Interviewer: The target is a rhodanese domain-containing protein from Bacteroidota: MISTTFLSVKSQDNNSYDQLLQTYYKGTVELIKPAQLNHELETDSSIIILDTREKNEYKVSRLKNAIYAGYDNFNIKKFKNLPKDSKIVVYCSIGARSENIGEKLNSKGFNNVYNLYGGIFEWKNLGYPVYDSNSAETENVHVYSKEWGVWLEKGNKIYDK

The starting nanobody is: QVQLVESGGGLVQAGGSLRLSCTASGYLSDFDTVAWYRQAPGKERELVAAIFGERVTAYADSVKGRFTISRDNTKNTVSLQMDSLKPEDTAVYYCNAGKNKPYSSGSRSFWGQGTQVTVSS

Structure prediction before any mutation:
């Protein structure tokens, strides 16, 4: 499913997070919206959530029970024994890196792979919880830089140094 | 090594306009994100405006409606048109360009040397 662009009615401009995502998404991996994922997680503990960011981003916060998978050091062989129909949701900050990881999973025969629409930024912007390394809910989200942080509307922005 | 060069700063009276330009020793089209920052004496450097790809823009609240960031790949420039200038806009303005997506491990960004903007009342 291709996500439709939402019209943004703002007094300042027409640029929106959806427009940004359209710039970065190739459209090669099925999308799952945060509301749908949040609903499914209430009743399905078998969903595998892969965080495809860098370790320093993961250490700040992650979706509940997300497994660190990485981007540059992603190792597909770690998943060789999973059933190919396992439901896997990949995510990163905005969904661009995780789209590439989803492509790699699809190329190895996984047939139930989804990319979280808008990444952890959209997840947090919609008010869904993120967790620290102690499994405690946190408001902190890694945003890389001040310009990229403009797309995180809720929470505490943690910048790269 | 990429070098960024800002130009267009100067002294202007309140209500006036300036146009800043940023160019690179290579192609600015190779950078996903180009941003203008500013730093007034005694203040932290703050984001002013950013352009993502060719046309998605974001602005600090203090400059919305007065400043316009634009990219012209044929001239290899990113510009900041600053209208209705106020004394509070006085600062050194810096260009920053990010290569690759900012969240990949190969990402890096580059800073210019800055250009002074002084707005007198």
């Amino acid at each position: 499913m291709i996500s439709t662009t939402f019209l943004s009615v703002k007094s300042q401009d027409n640029n929106s997070y959806d427009q940004l995502l359209q710039t970065y998404y190739k459209g090669t991996v099925e999308l799952i919206k945060p509301a749908q994922l949040n609903h499914e997680l209430e009743t399905d503990s078998s969903i595998i959530i892969l965080d495809t960011r860098e370790k320093n981003e993961y250490k700040v916060s992650r979706l509940k029970n997300a497994i660190y998978a990485g981007y540059d050091n992603f190792n597909i062989k770690k998943f060789k024994n999973l059933p190919k129909d396992s439901k896997i949701v990949v995510y990163c900050s905005i969904g661009a890196r995780s789209e590439n990881i989803g492509e790699k999973l699809n190329s190895k025969g996984f047939n139930n792979v989804y990319n979280l629409y808008g990444g952890i930024f959209e997840w947090k912007n919609l008010g869904y919880p993120v967790y620290d390394s102690n499994s405690a809910e946190t408001e902190n989200v890694h945003v890389y830089s001040k310009e990229w942080g403009v797309w995180l509307e809720k929470g505490n922005k943690i910048y790269d140094k | 090594q990429v070098q960024l060069v800002e130009s267009g700063g100067g002294l202007v009276q309140a209500g006036g306009s300036l146009r800043l330009s940023c160019t690179a020793s290579g192609y600015l089209s190779d950078f996903d994100t180009v941003a203008w920052y500013r730093q007034a004496p005694g203040k932290e450097r703050e984001l002013v405006a950013a352009i993502f790809g060719e046309r998605v823009t974001a602005y600090a609240d203090s400059v919305k409606g007065r400043f316009t960031i634009s990219r012209d790949n044929t001239k290899n420039t990113v510009s900041l048109q600053m209208d209705s200038l106020k004394p509070e806009d006085t600062a050194v303005y810096y260009c920053n360009a990010g290569k690759n997506k900012p969240y990949s491990s190969g990402s890096r960004s580059f800073w210019g040397q800055g250009t002074q903007v002084t707005v007198s009342s």

Where do they meet?

Designer: All structures and binding outcomes here are computed predictions, not measurements. Numbering is sequential along each chain, not by antibody convention. The nanobody's CDR2 covers target L20, W148 and W151, its framework meets target K146 and E147, and CDR3 reaches target Y24, D72, A96 and Y144.

Interviewer: Binder A50 grazes target E147, and binder P102 rests against target Y144 and W148. What is the expected effect of A50I with P102D?

Designer: It is expected to diminish binding greatly. The pose shifts: I50 meets target E147, but D102 only skims target Y71. Carboxylate is probably a poor replacement for proline against aromatic rings, though either substitution could be responsible.

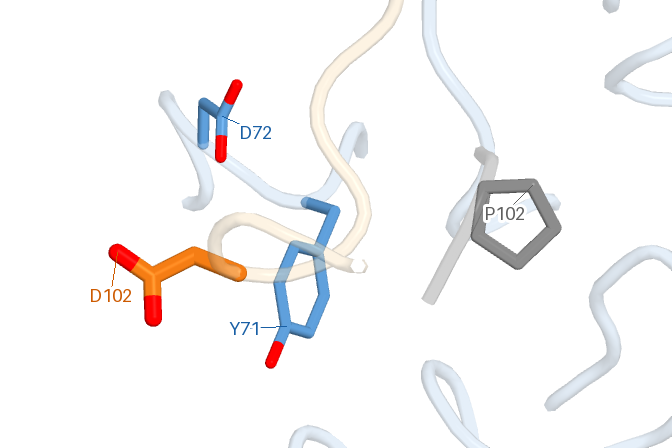
P102D near target Y71 and D72, with the old side chain gray, the new orange and target residues blue. In every panel, a dashed line is a polar contact in that particular model; the text follows the consensus of the predictions, so the two can differ.

Interviewer: Binder T57 hydrogen-bonds to target N15, and K101 lies against target Y24 and A96. Would a T57P, K101R variant beat the incumbent?

Designer: Probably not; they'd be about even. In a shifted pose, P57 brushes target W151 and R101 has no stable partner, suggesting the old contacts are dispensable.

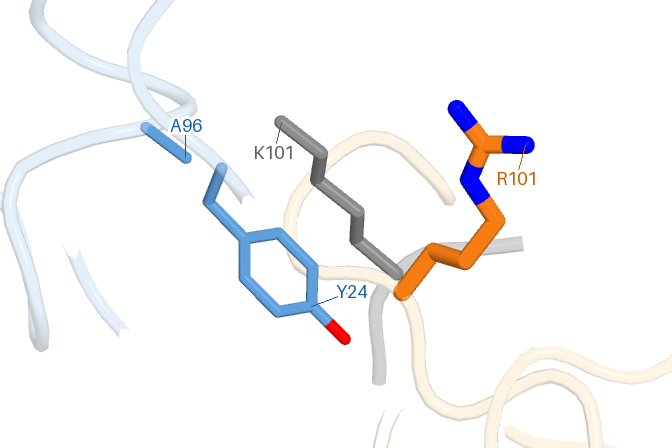
K101R with target Y24 and A96.

Interviewer: Binder R55 just reaches target N15, while Y59 has no lasting contact. Is R55S with Y59I a gain-of-binding variant?

Designer: No, predicted binding is neutral. Neither new residue engages the target, so presumably little is at stake.

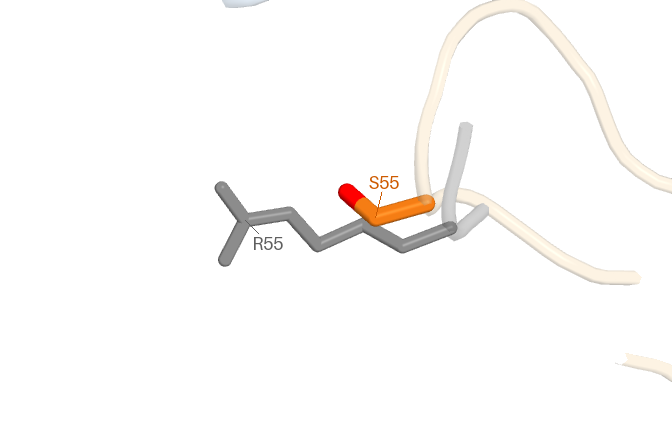
R55S, with no target residue close enough to draw.

Interviewer: Return to binder T57, on target N15, and K101, on target Y24 and A96. Is the effect of T57I with K101M positive, negative or null?

Designer: Strongly negative, as modelled. No reliable pose emerges, so contacts cannot explain it.

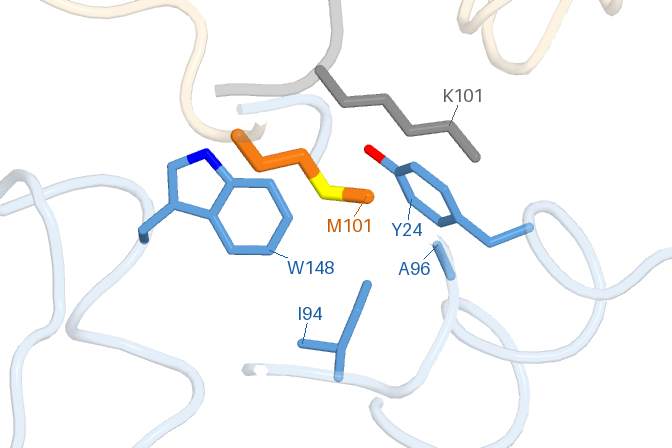
K101M with target Y24, I94, A96 and W148.

Interviewer: Binder T33 skims target Y24, E147 and W148, and V56 nestles against target N15, L20 and W151. Verdict on T33S with V56S?

Designer: Predicted to be very detrimental. S33 only grazes target E147, and S56 keeps only target L20. The smaller serines likely leave nonpolar surface uncovered.

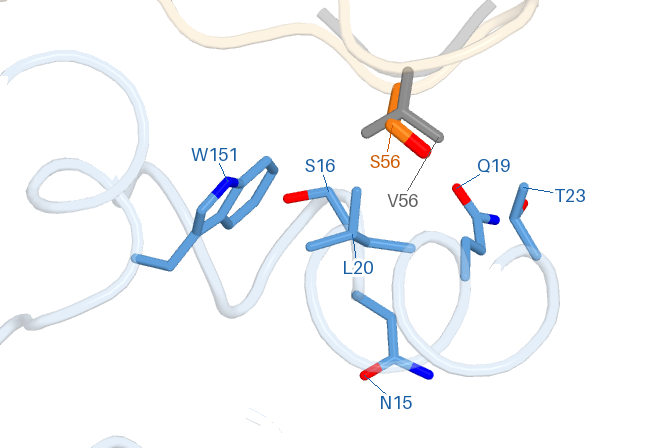
V56S with target N15, L20 and W151.

Interviewer: Binder F52 sits among target L20, E147, W148 and W151, while T57 bonds to target N15. Would F52L with T57S reinforce the interaction?

Designer: No, it is likely badly undermined, with no dependable pose. Leucine may fill that aromatic pocket poorly, but its effect is not isolated.

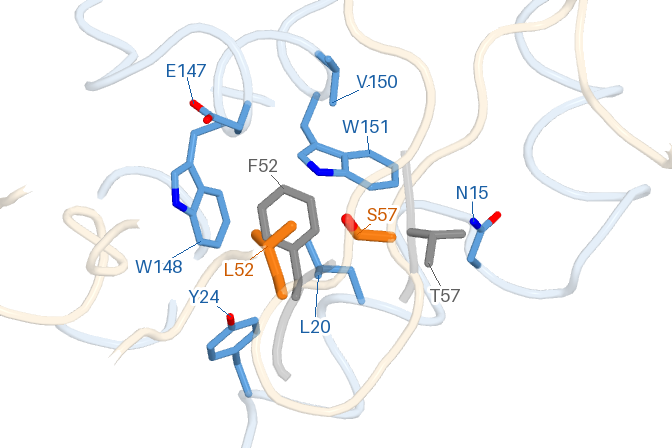
F52L and T57S with target N15, L20, W148 and W151.

Interviewer: What should F52I with S107V do? Binder F52 occupies that pocket, and S107 has no regular partner.

Designer: It is expected to diminish binding sharply, again without a trustworthy pose. A second loss with an aliphatic replacement suggests the ring matters.

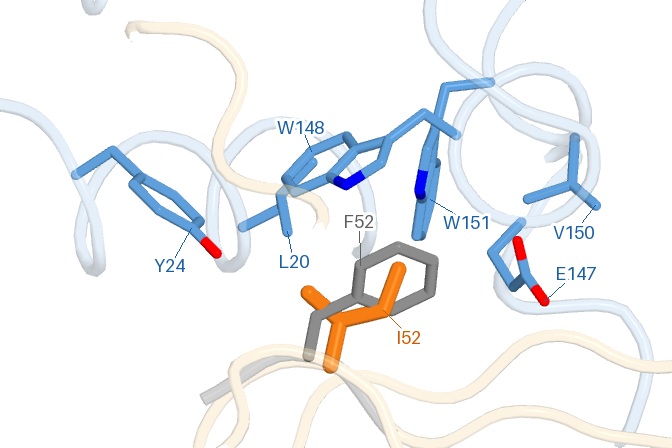
F52I with target L20, W148 and W151.

Interviewer: Take binder F52 in the same pocket and K101 against target Y24 and A96. If built, would F52Y with K101M beat the incumbent?

Designer: Most likely, yes, and it becomes the incumbent. Y52 keeps the ring's contacts, adds target Y24 and hydrogen-bonds to the target E147 backbone, while M101 lies on target W148. The hydroxyl plausibly anchors the ring, though methionine's nonpolar contact may contribute too.

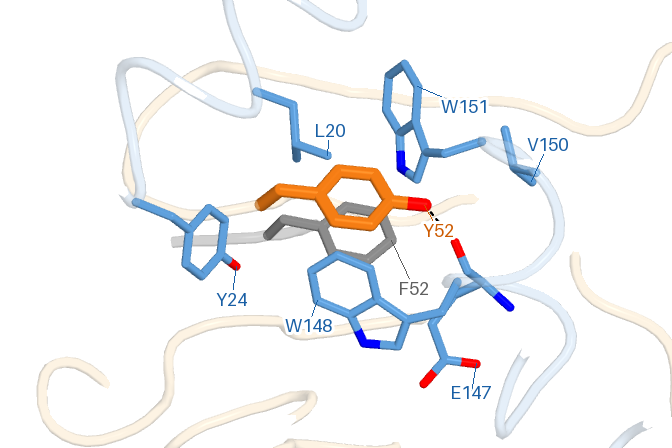
F52Y with target L20, Y24, E147, W148 and W151.

Interviewer: Binder A50 still grazes target E147, and T57's backbone bonds to target N15. Does A50H with T57L gain binding?

Designer: No, it is predicted to lose heavily. Both side chains grow, so crowding is possible, but there is no credible pose to check.

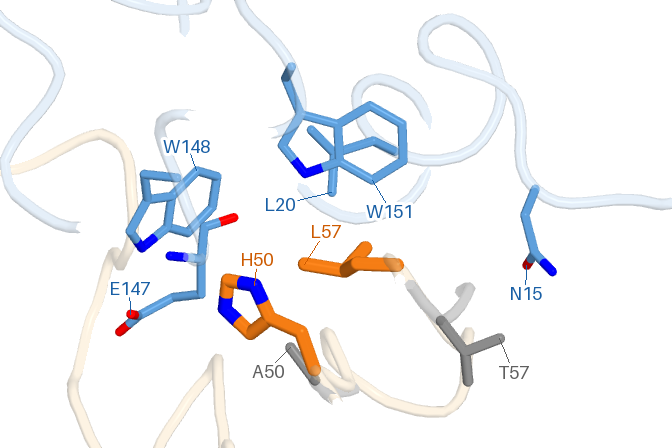
A50H and T57L with target N15, E147 and W151.

Interviewer: Binder Y52 fills the pocket, while S105 touches target E54 and bonds to target D72. Is Y52M with S105D positive, negative or null for affinity?

Designer: Predicted strongly negative, with the pose unresolved. Methionine gives up the ring and hydroxyl, and aspartate may repel the two target acids.

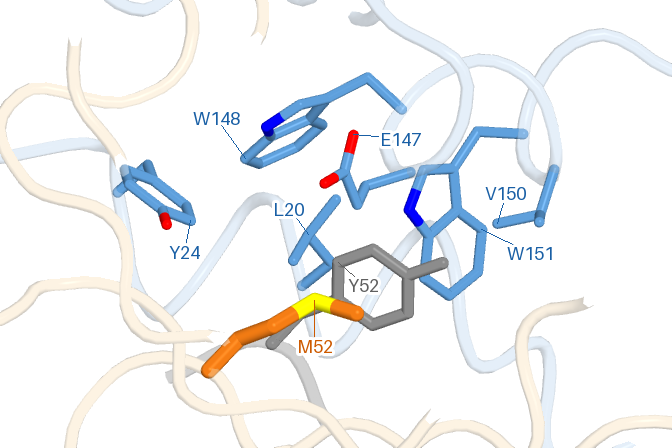
Y52M with target L20, E147, W148 and W151.

Interviewer: Binder G53 brushes target T23 and Y24, and S105 faces those same acids. Verdict on G53P with S105D?

Designer: Very detrimental, by prediction. The pose moves, P53 meets target Y24, and D105 loses its hold on the target. That fits charge repulsion, though proline could also strain CDR2.

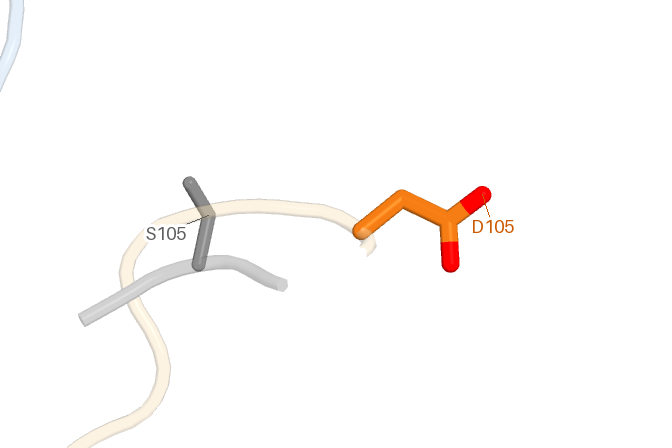
S105D, with no target residue near enough to show.

Interviewer: Binder P102 now contacts target I94, Y144 and W148, and Y103 contacts target A96. Would P102Y with Y103Q reinforce the interaction?

Designer: Yes, it is likely reinforced, and both substitutions join the incumbent. In a shifted pose, Y102 lies against target Y24, A96 and R97, its backbone bonding to target Y71, while Q103 has no settled contact. Binder D32 gains a hydrogen bond to target Y24, and the backbones of binder T57 and Y59 gain bonds to target N15 and N14, respectively. Moving the tyrosine one place earlier may seat the whole nanobody better.

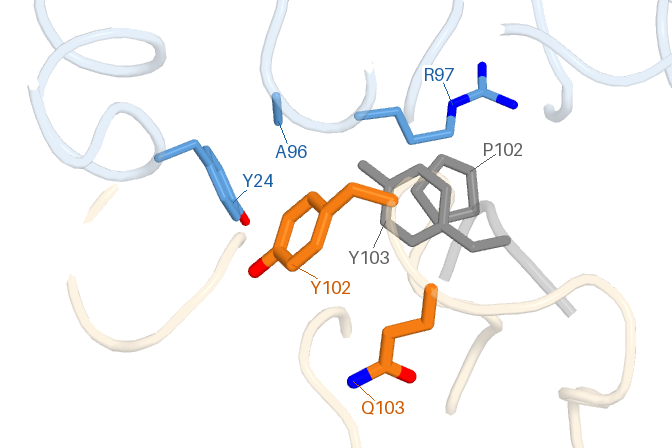
P102Y and Y103Q with target Y24, A96 and R97.

Interviewer: Binder G53's backbone now bonds to target Y24, and Y102 holds the contacts just described. What is the expected effect of G53W with Y102F?

Designer: It is expected to diminish binding greatly. W53 meets target T23 and Y24, and F102 adds target I94 and W148. However, position 53 loses its backbone bond, and the new ones from binder T57 and Y59 disappear. Extra packing apparently cannot compensate.

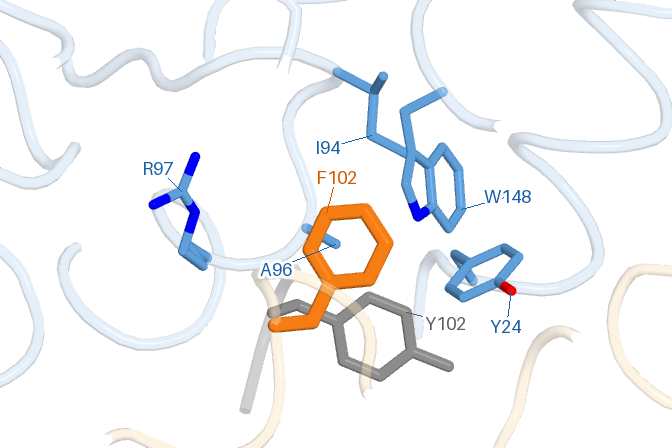
Y102F with target Y24, I94, A96, R97 and W148.

Interviewer: Binder D32 and G53 both hydrogen-bond to target Y24. Would a D32E, G53N variant outdo the incumbent?

Designer: Probably not; it would fall short. N53 bonds to target T23 and touches Y24, but E32 only grazes Y24, and binder Y52 loses its packing there. A looser grip on that target tyrosine is the likely cost.

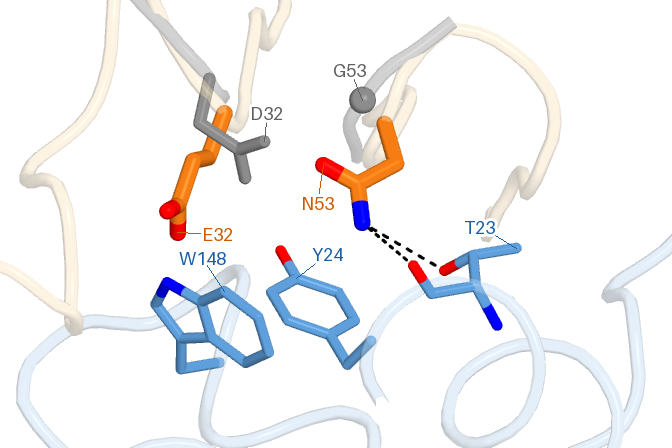
D32E and G53N with target T23, Y24 and W148.

Interviewer: Binder Y52 sits by the target's W148 and W151, and Y102 by target Y24, A96 and R97. Should Y52R with Y102I count as gain-of-binding?

Designer: No, the predicted loss is large, and no convincing pose remains. Both rings are gone, and arginine would presumably bury a charge in a mostly nonpolar pocket.

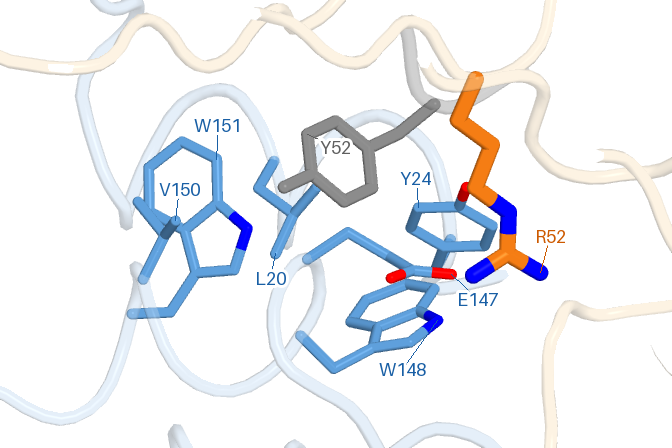
Y52R with target L20, E147, W148 and W151.

Interviewer: Binder M101 rests on target Y144 and W148, its backbone bonded to target R97, and Y102 sits as before. Is M101K with Y102N positive, negative or null?

Designer: Negative, as computed. K101 merely skims target R97 and W148, and N102 retains only target A96. Both backbone bonds vanish, perhaps because these polar side chains no longer hold the loop against the surface.

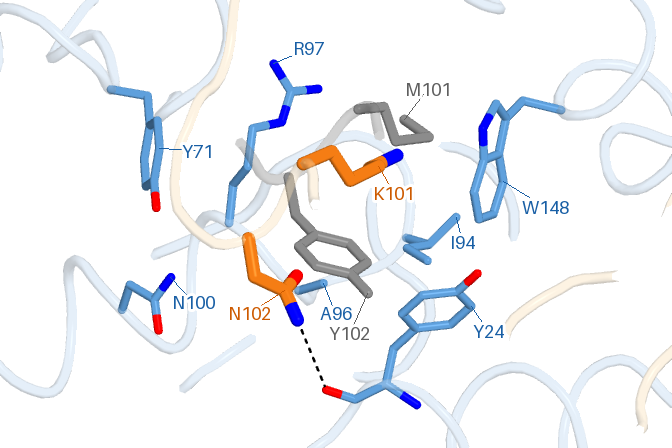
M101K and Y102N with target Y24, Y71, A96, R97 and W148.

Interviewer: Which design is best overall?

Designer: The one carrying F52Y, K101M, P102Y and Y103Q, predicted to bind far better than the start: QVQLVESGGGLVQAGGSLRLSCTASGYLSDFDTVAWYRQAPGKERELVAAIYGERVTAYADSVKGRFTISRDNTKNTVSLQMDSLKPEDTAVYYCNAGKNMYQSSGSRSFWGQGTQVTVSS

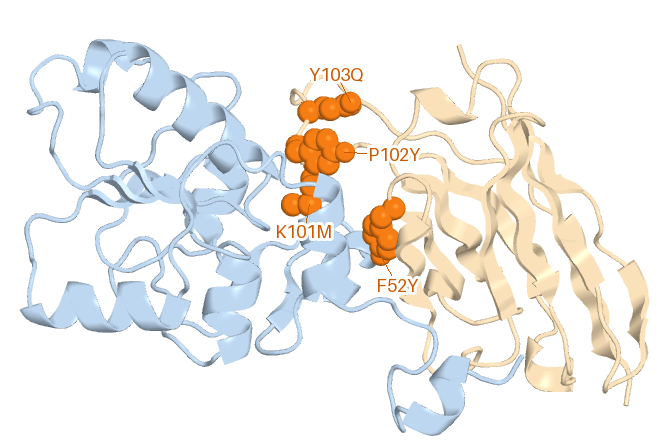
The final complex, target pale blue and binder pale orange, with side chains that differ from the start as orange spheres.

Interviewer: What does this target want from a binder?

Designer: The predictions favor an aromatic at binder 52, preferably tyrosine, among target L20, W148 and W151. In CDR3 they favor methionine at 101 against target Y144 and W148, and tyrosine at 102 against target Y24, A96 and R97. They also favor keeping binder V56 for nonpolar packing, binder D32 and G53 for hydrogen bonds to target Y24, and CDR2's backbone bonds to target N14 and N15.

Because substitutions come in pairs, individual preferences remain inferences. With that caution, the predictions argue against nonaromatic residues at binder 52, added bulk at 50 or 53, small polar residues at 56 or 102, and an acid at 105 facing target E54 and D72.